Editing a nanobody against a stress responsive protein

The target is a stress responsive protein from Steroidobacteraceae, or possibly one domain of it: MVKHLVMWRLRAAENGERAEQLASIARAIEAMRNGIHGLQRVELGRDQSQVSDSADLVLYCEFDSWAALQAYETHPLHEQLKRLIGPLRVERRVVDYETGMTLDA

The starting design is a nanobody: DVQLVESGGGLVQPGGSLRLSCAASGDTISKYFMGWYRQAPGKQRELVATIMSSGWEIYADSVKGRFTISRDNAKNTVYLQMNSLRPEDTAVYYCNADRPGPDGRNYEYWGQGTLVTVSS

The predicted pose of the binder on its target:
Amino acid sequence: MVKHLVMWRLRAAENGERAEQLASIARAIEAMRNGIHGLQRVELGRDQSQVSDSADLVLYCEFDSWAALQAYETHPLHEQLKRLIGPLRVERRVVDYETGMTLDA
Amino acid sequence: DVQLVESGGGLVQPGGSLRLSCAASGDTISKYFMGWYRQAPGKQRELVATIMSSGWEIYADSVKGRFTISRDNAKNTVYLQMNSLRPEDTAVYYCNADRPGPDGRNYEYWGQGTLVTVSS
């Protein structure tokens, strides 16, 4: 299982824009969840803590394998998400890792 | 196919409240982004509120703090509670169910609309 976490900080929204922008992003992510083979879990989160180091959004994904994550990077549905969020973001941070830490008692 | 039937519209005085209902049939709404849109005369249809399949609620700035979207999956129904109504809220309100498909096909459905008039 490979986990892919992306955090975005977004530029300030103009009047009336943010609700439509978030709805479009959420629809694109739901399309990926329904249409990308090897993508097992998808969660979109909105920051609620609003501390000085907060990002605005987090995308959490679980993939079957590193190969599935690699295929995702060029998938047309992922490209659609990139086209929507690219103009909106001012910062992007990514962590990719394999679930495998075992704590033996 | 999903069929959506709105109800609860009507004439109300400024400052009043209404509760809109959207009863769905043909599929379970828990799979869908459920939303309310409105269209005033001479204006484009605009998003009012949506509730995502994840439970995330999104509101237009013009209604935030006054309107609340909710859903009852057992009744297959979505609600819009509208408080502190203003004349500028006058519009036809449409229920929407939306689920993008894996092949780029949209599974999108609209109700026929319910009229809300806010006037003295």

Residues are numbered sequentially along each chain, without an antibody numbering scheme. All structures, and the effect of every edit, are inferred from computer predictions rather than measured.

The nanobody lies along a target helix. Its F33, in CDR1, rests against target A26, R27 and E30, while framework L47 meets target A19 and E20. In CDR2, M52 and I58 cover the helix between target A19 and A26, and W56 reaches the neighboring strand. From CDR3, D98 forms a salt bridge with target R27, and P100 and P102 lie toward target N34. Every edit is in the nanobody, and each mutant is built from and compared with the working design, the best so far.

What happens with D98->L, which replaces the salt bridge partner of target R27?

Prediction: Binding is essentially unchanged, and the edit is not kept. L98 lies against R27 instead. Elsewhere, binder S53 gains a hydrogen bond to target E30, while backbone hydrogen bonds to target E20 and N34 disappear. The charge pair appears dispensable.

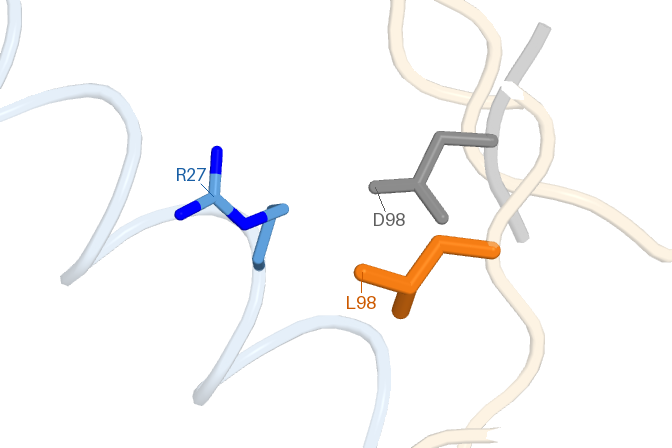
D98->L beside target R27, with the old side chain gray, the new one orange and target residues blue. Here and below, any dashes link polar atoms that lie close in one sampled model; the text goes by what most predictions agree on, which may be fewer bonds.

Binder I58 touches target A19, L22 and A23, and R99 grazes target N34. How do I58->V and R99->A fare?

Prediction: The pair is predicted to diminish binding, and the mutant cannot be placed reliably. Valine may be too short for this hydrophobic patch, though R99->A could also contribute.

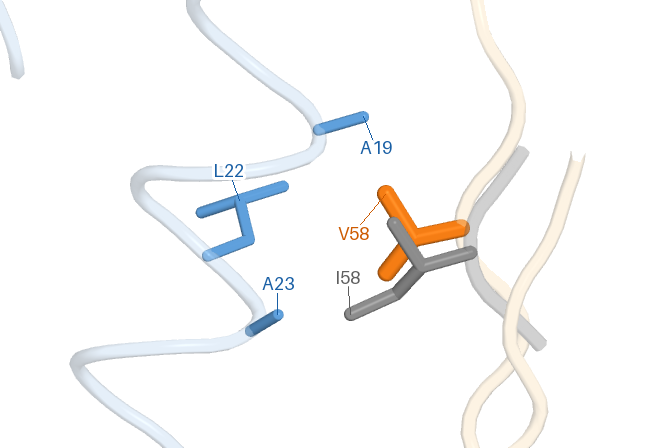
I58->V with target A19, L22 and A23.

What about F33->L and M52->F, where F33 covers target A26, R27 and E30, and M52 meets target A23 and A26?

Prediction: This is a predicted loss, with no dependable binding geometry. Leucine lacks the flat face of F33, and a rigid ring at 52 may crowd the helix.

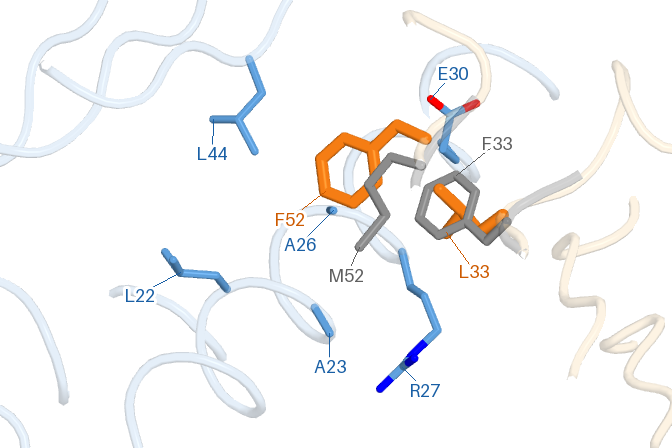
F33->L and M52->F with target L22, A23, A26, R27, E30 and L44.

F33->Y adds a hydroxyl to the ring over target A26, R27 and E30, and R99->N shortens a residue skimming target N34. What follows?

Prediction: The edits are predicted to diminish binding, leaving the placement uncertain. There may be no room for the hydroxyl, but the change at 99 clouds that inference.

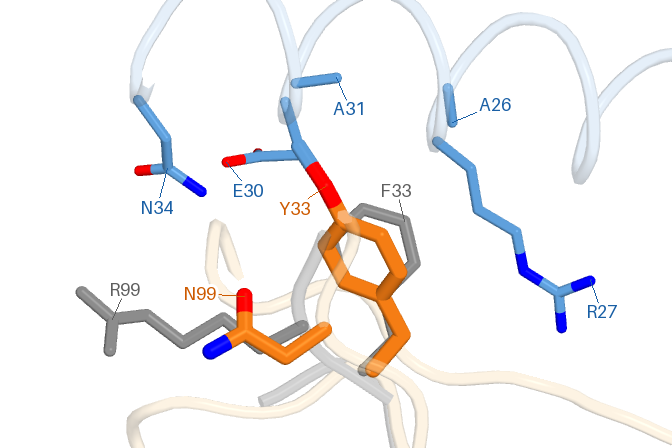
F33->Y and R99->N with target A26, R27, E30, A31 and N34.

Binder W56 contacts target L22, L44 and R46, and I58 contacts target A19, L22 and A23. What do W56->F and I58->M do?

Prediction: They bring a large predicted loss and no trustworthy pose. Both residues border target L22, so a smaller ring together with a more flexible chain may loosen that patch. Neither edit can be blamed alone.

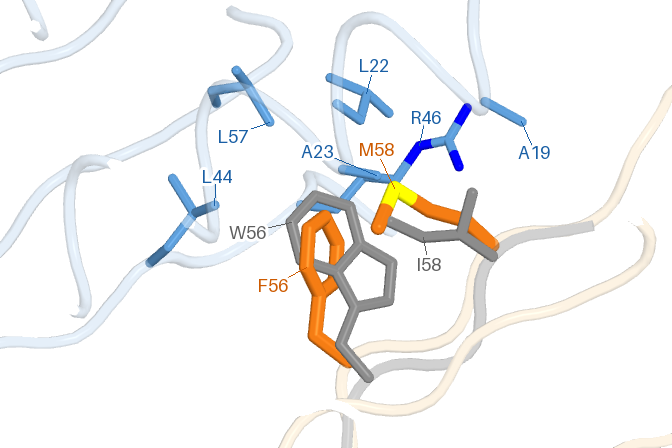
W56->F and I58->M with target A19, L22, A23, L44, R46 and L57.

How does the design respond to Y59->N and P102->M, when Y59 brushes target A19 and P102 leans on target N34?

Prediction: A loss is predicted, and the docking becomes unclear. The ring at 59 may support the nanobody's own fold, or methionine may fit the CDR3 loop poorly.

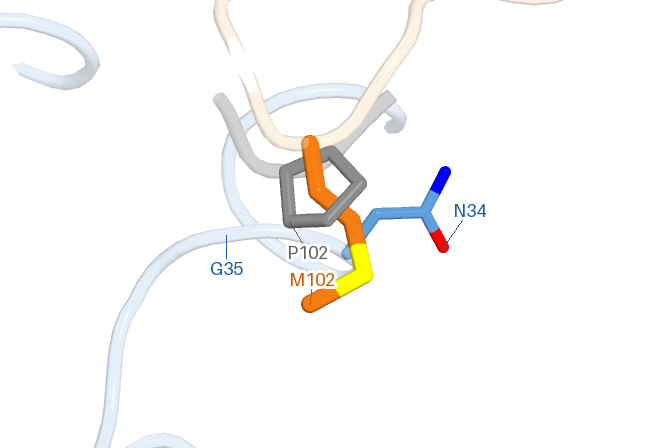
P102->M with target N34 and G35.

F33->T shrinks the residue over target A26, R27 and E30, and I58->L moves a branch beside target A19, L22 and A23. What is the result?

Prediction: The combination is predicted to diminish binding, with no settled pose. Threonine covers far less helix than a ring, which makes it the likelier cause.

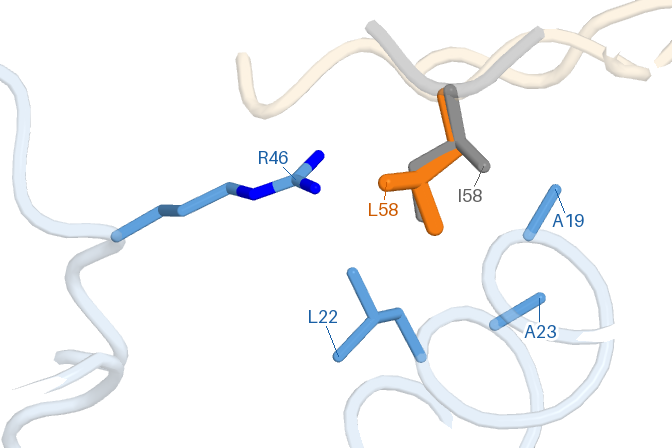
I58->L with target A19, L22, A23 and R46.

What if F33->L, facing target A26, R27 and E30, is combined with I58->V, facing target A19, L22 and A23?

Prediction: Again there is a predicted loss, and the modelled placement is unreliable. Both edits remove hydrophobic surface, plausibly loosening the fit along the helix.

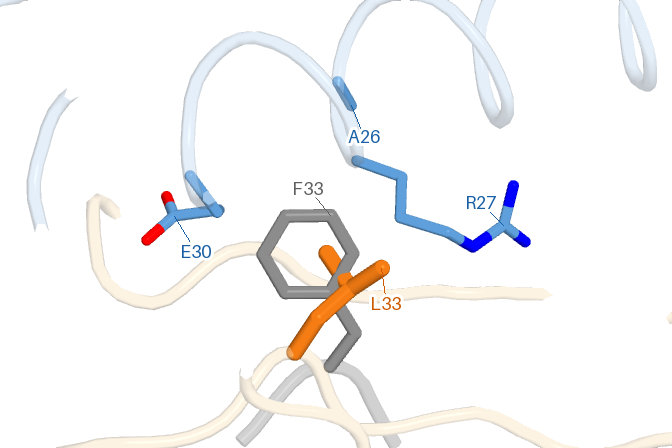
F33->L with target A26, R27 and E30.

Binder N106, in CDR3, has no consistent contact with the target. What does N106->L do?

Prediction: It is predicted to boost binding and enters the working design. L106 just reaches target R27, while binder M52 loses contact with target A23 and binder W56 with target L22. Leucine may shelter the arginine's hydrocarbon stem, though so light a contact hardly explains the gain.

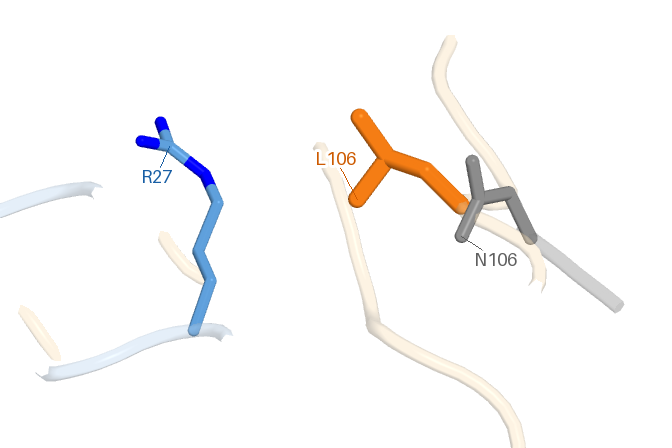
N106->L beside target R27.

F33->K puts a charge over target A26, R27 and E30, and G101->F enlarges a residue grazing target A31. How do they fare?

Prediction: The predicted loss is large, and no reliable pose emerges. Lysine could pair with E30, but it gives up the ring and brings positive charge near R27. The added bulk at 101 may matter too.

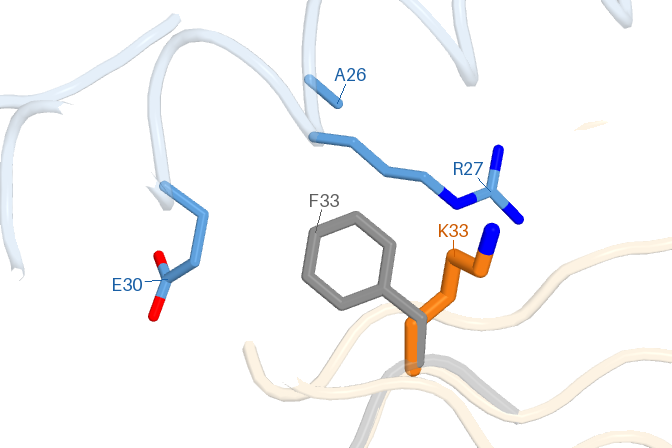
F33->K with target A26, R27 and E30, the mutant laid onto the earlier design's pose.

Binder Y59 and G101 lightly touch target A19 and A31, respectively. What comes of Y59->F and G101->H?

Prediction: Binding stays about level, so neither edit is kept. Both new residues make the same faint contacts, and binder P100 loses its backbone hydrogen bond to target N34. These peripheral positions seem able to hold rings.

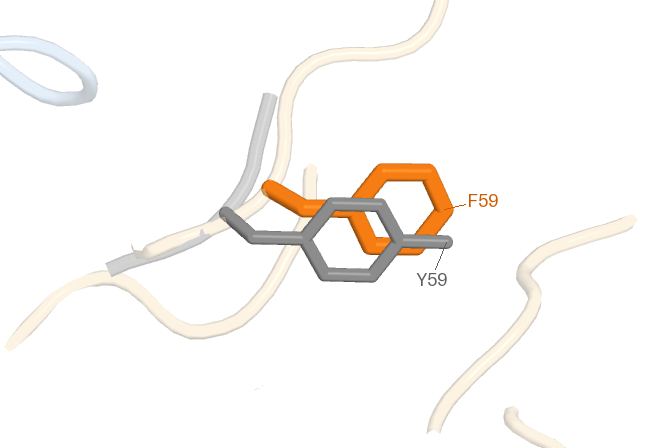
Y59->F, with no target residue close enough to be drawn.

What about D98->S and G104->S, where D98 lies against and pairs with target R27, and G104 skims target A31 and L77?

Prediction: They are predicted to diminish binding, and the pose is uncertain. Since leucine was tolerated at 98, lost charge alone is an unlikely cause. Serine may be too short there, or the loop may need glycine at 104.

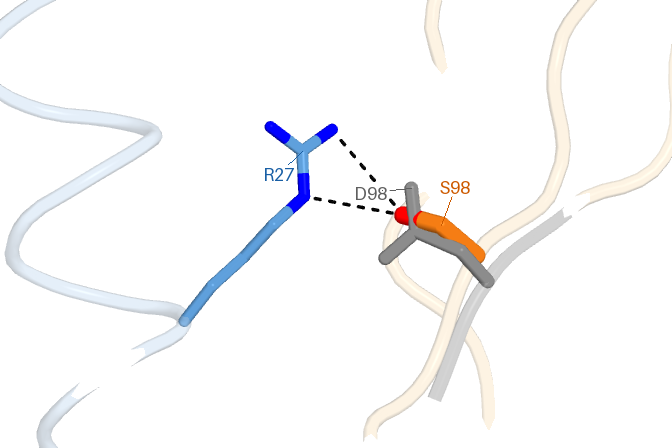
D98->S beside target R27.

Binder I58 rests on target A19, L22 and A23, and P102 on target N34. What happens with I58->L and P102->G?

Prediction: This is a predicted gain, and both edits are carried forward. L58 keeps L22 and A23 but lets go of A19, while G102 brushes target A31, N34, G35 and L77. Glycine may let the loop settle against the helix end. That I58->L appears here also casts more suspicion on F33->T in the earlier loss.

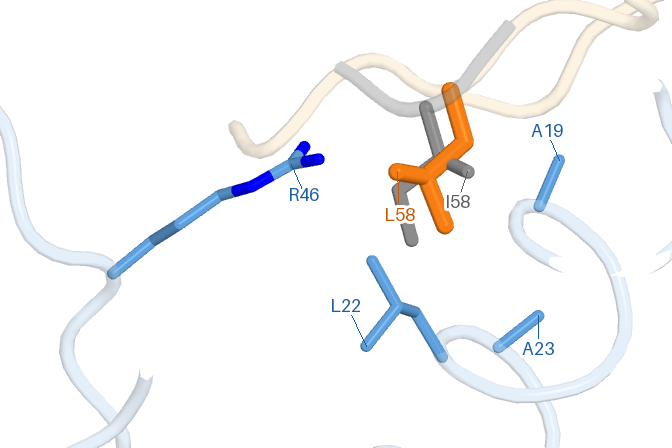
I58->L with target A19, L22, A23 and R46.

T50->M lengthens a CDR2 residue that scarcely reaches target A23, and D98->Q neutralizes the partner of target R27. What is the effect?

Prediction: Together they are predicted to boost binding, and both join the working design. M50 now sits against A23, and Q98 hydrogen bonds to R27. Methionine probably fills space above the small alanine while glutamine preserves a polar link, though their shares cannot be separated.

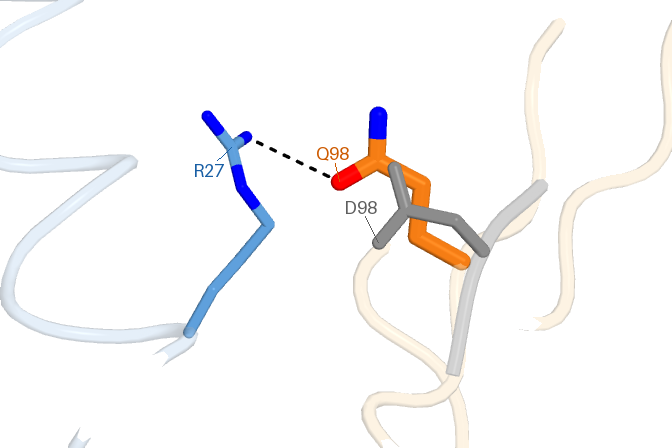
D98->Q beside target R27.

Binder M52 contacts target A23 and A26, and L58 contacts target L22 and A23. How do M52->T and the reversion L58->I fare?

Prediction: A gain is predicted, and both are kept. T52 only grazes A26, but I58 recovers target A19. Binder W56 gains target L22 and A26, and binder S53 hydrogen bonds to target E30. With M50 covering A23, a smaller residue at 52 may let CDR2 sit closer.

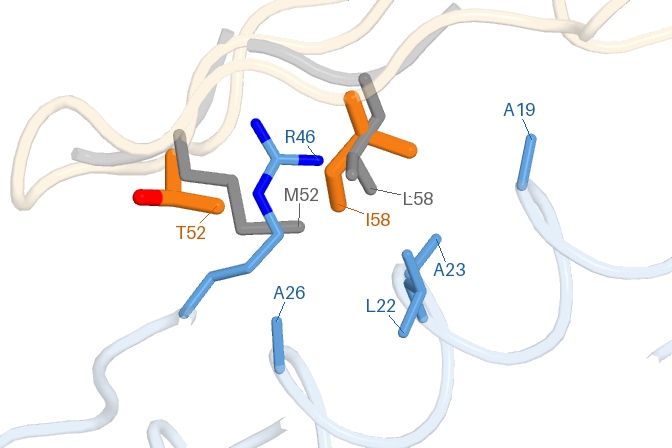
L58->I and M52->T with target A19, L22, A23, A26 and R46.

Binder W56 now touches target L22, A26, L44, R46 and L57, while G101 skims target A31 and N34. What do W56->F and G101->L do?

Prediction: The pair is predicted to boost binding and becomes part of the working design. F56 lies along the target strand at L44, G45 and R46, and L101 still touches A31 and N34 only lightly. The contacts do not clearly explain the gain. W56->F earlier accompanied a large loss, so its effect may depend on its neighbors, or I58->M may have caused that loss.

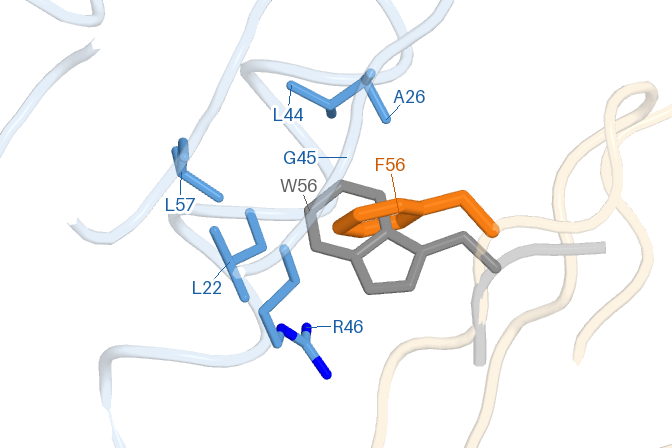
W56->F with target L22, A26, L44, G45, R46 and L57.

Binder I58 meets target A19, L22 and A23, and P100 rests on target R27, E30 and A31, with a backbone hydrogen bond to target N34. What follows from I58->Y and P100->E?

Prediction: The result is a large predicted loss, without a credible pose. Tyrosine may overfill its site, while glutamate removes proline's rigidity and brings negative charge near E30.

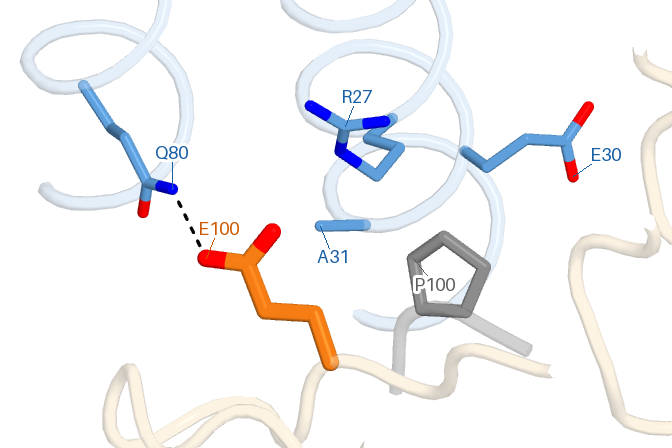
P100->E with target R27, E30, A31 and Q80.

Binder F33 covers target A26, R27 and E30, and L106 now lies against R27 too. What happens with F33->K and L106->Q?

Prediction: They are predicted to diminish binding sharply, and the mutant has no dependable placement. Both strip hydrophobic cover from R27, a plausible cause, though neither edit is isolated.

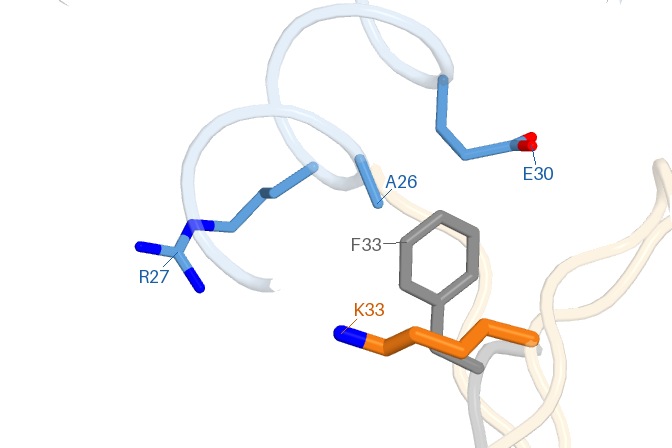
F33->K with target A26, R27 and E30.

The best design overall is the mutant that added W56->F and G101->L: DVQLVESGGGLVQPGGSLRLSCAASGDTISKYFMGWYRQAPGKQRELVAMITSSGFEIYADSVKGRFTISRDNAKNTVYLQMNSLRPEDTAVYYCNAQRPLGDGRLYEYWGQGTLVTVSS

It carries T50->M, M52->T, W56->F, D98->Q, G101->L, P102->G and N106->L. Its modelled interface is confident, and its predicted gain over the start is large.

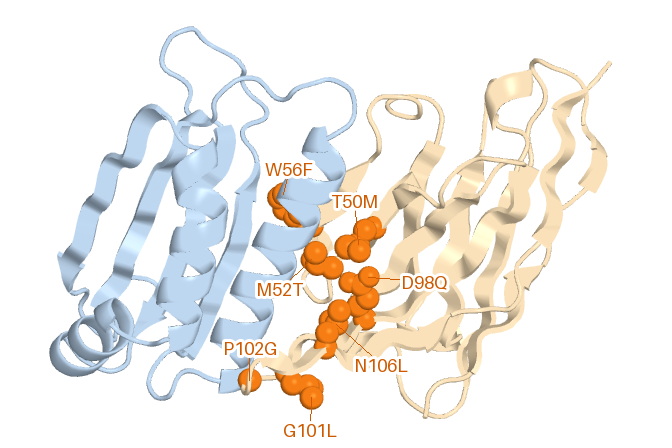
The final complex, with the target pale blue, the binder pale orange and side chains that differ from the start as orange spheres.

The predictions favor a binder that covers this target's helix with closely fitted hydrophobic side chains. Over target A19, L22 and A23 they favor a branched residue at binder 58, isoleucine or possibly leucine, supported by L47 and M50, with a small residue at 52. An aromatic ring at binder 56 covers the target strand from L44 to R46, and the backbone of binder E57 hydrogen bonds to R46.

Farther along the helix, they favor binder F33 and P100 against target R27 and E30. Binder L106 adds cover to R27, and its edit is the only one with a predicted gain in isolation. Neutral hydrogen bonds, from binder Q98 to R27 and from binder S53 to E30, suit these charged target residues, and a salt bridge seems unnecessary. Binder 101 appears tolerant, and glycine suits 102.

The predictions disfavor replacing F33, putting valine, methionine or tyrosine at 58, and placing charge at 100. Each was tried only alongside another edit, so these cautions are inferences, strongest for F33, where every replacement came with a predicted loss.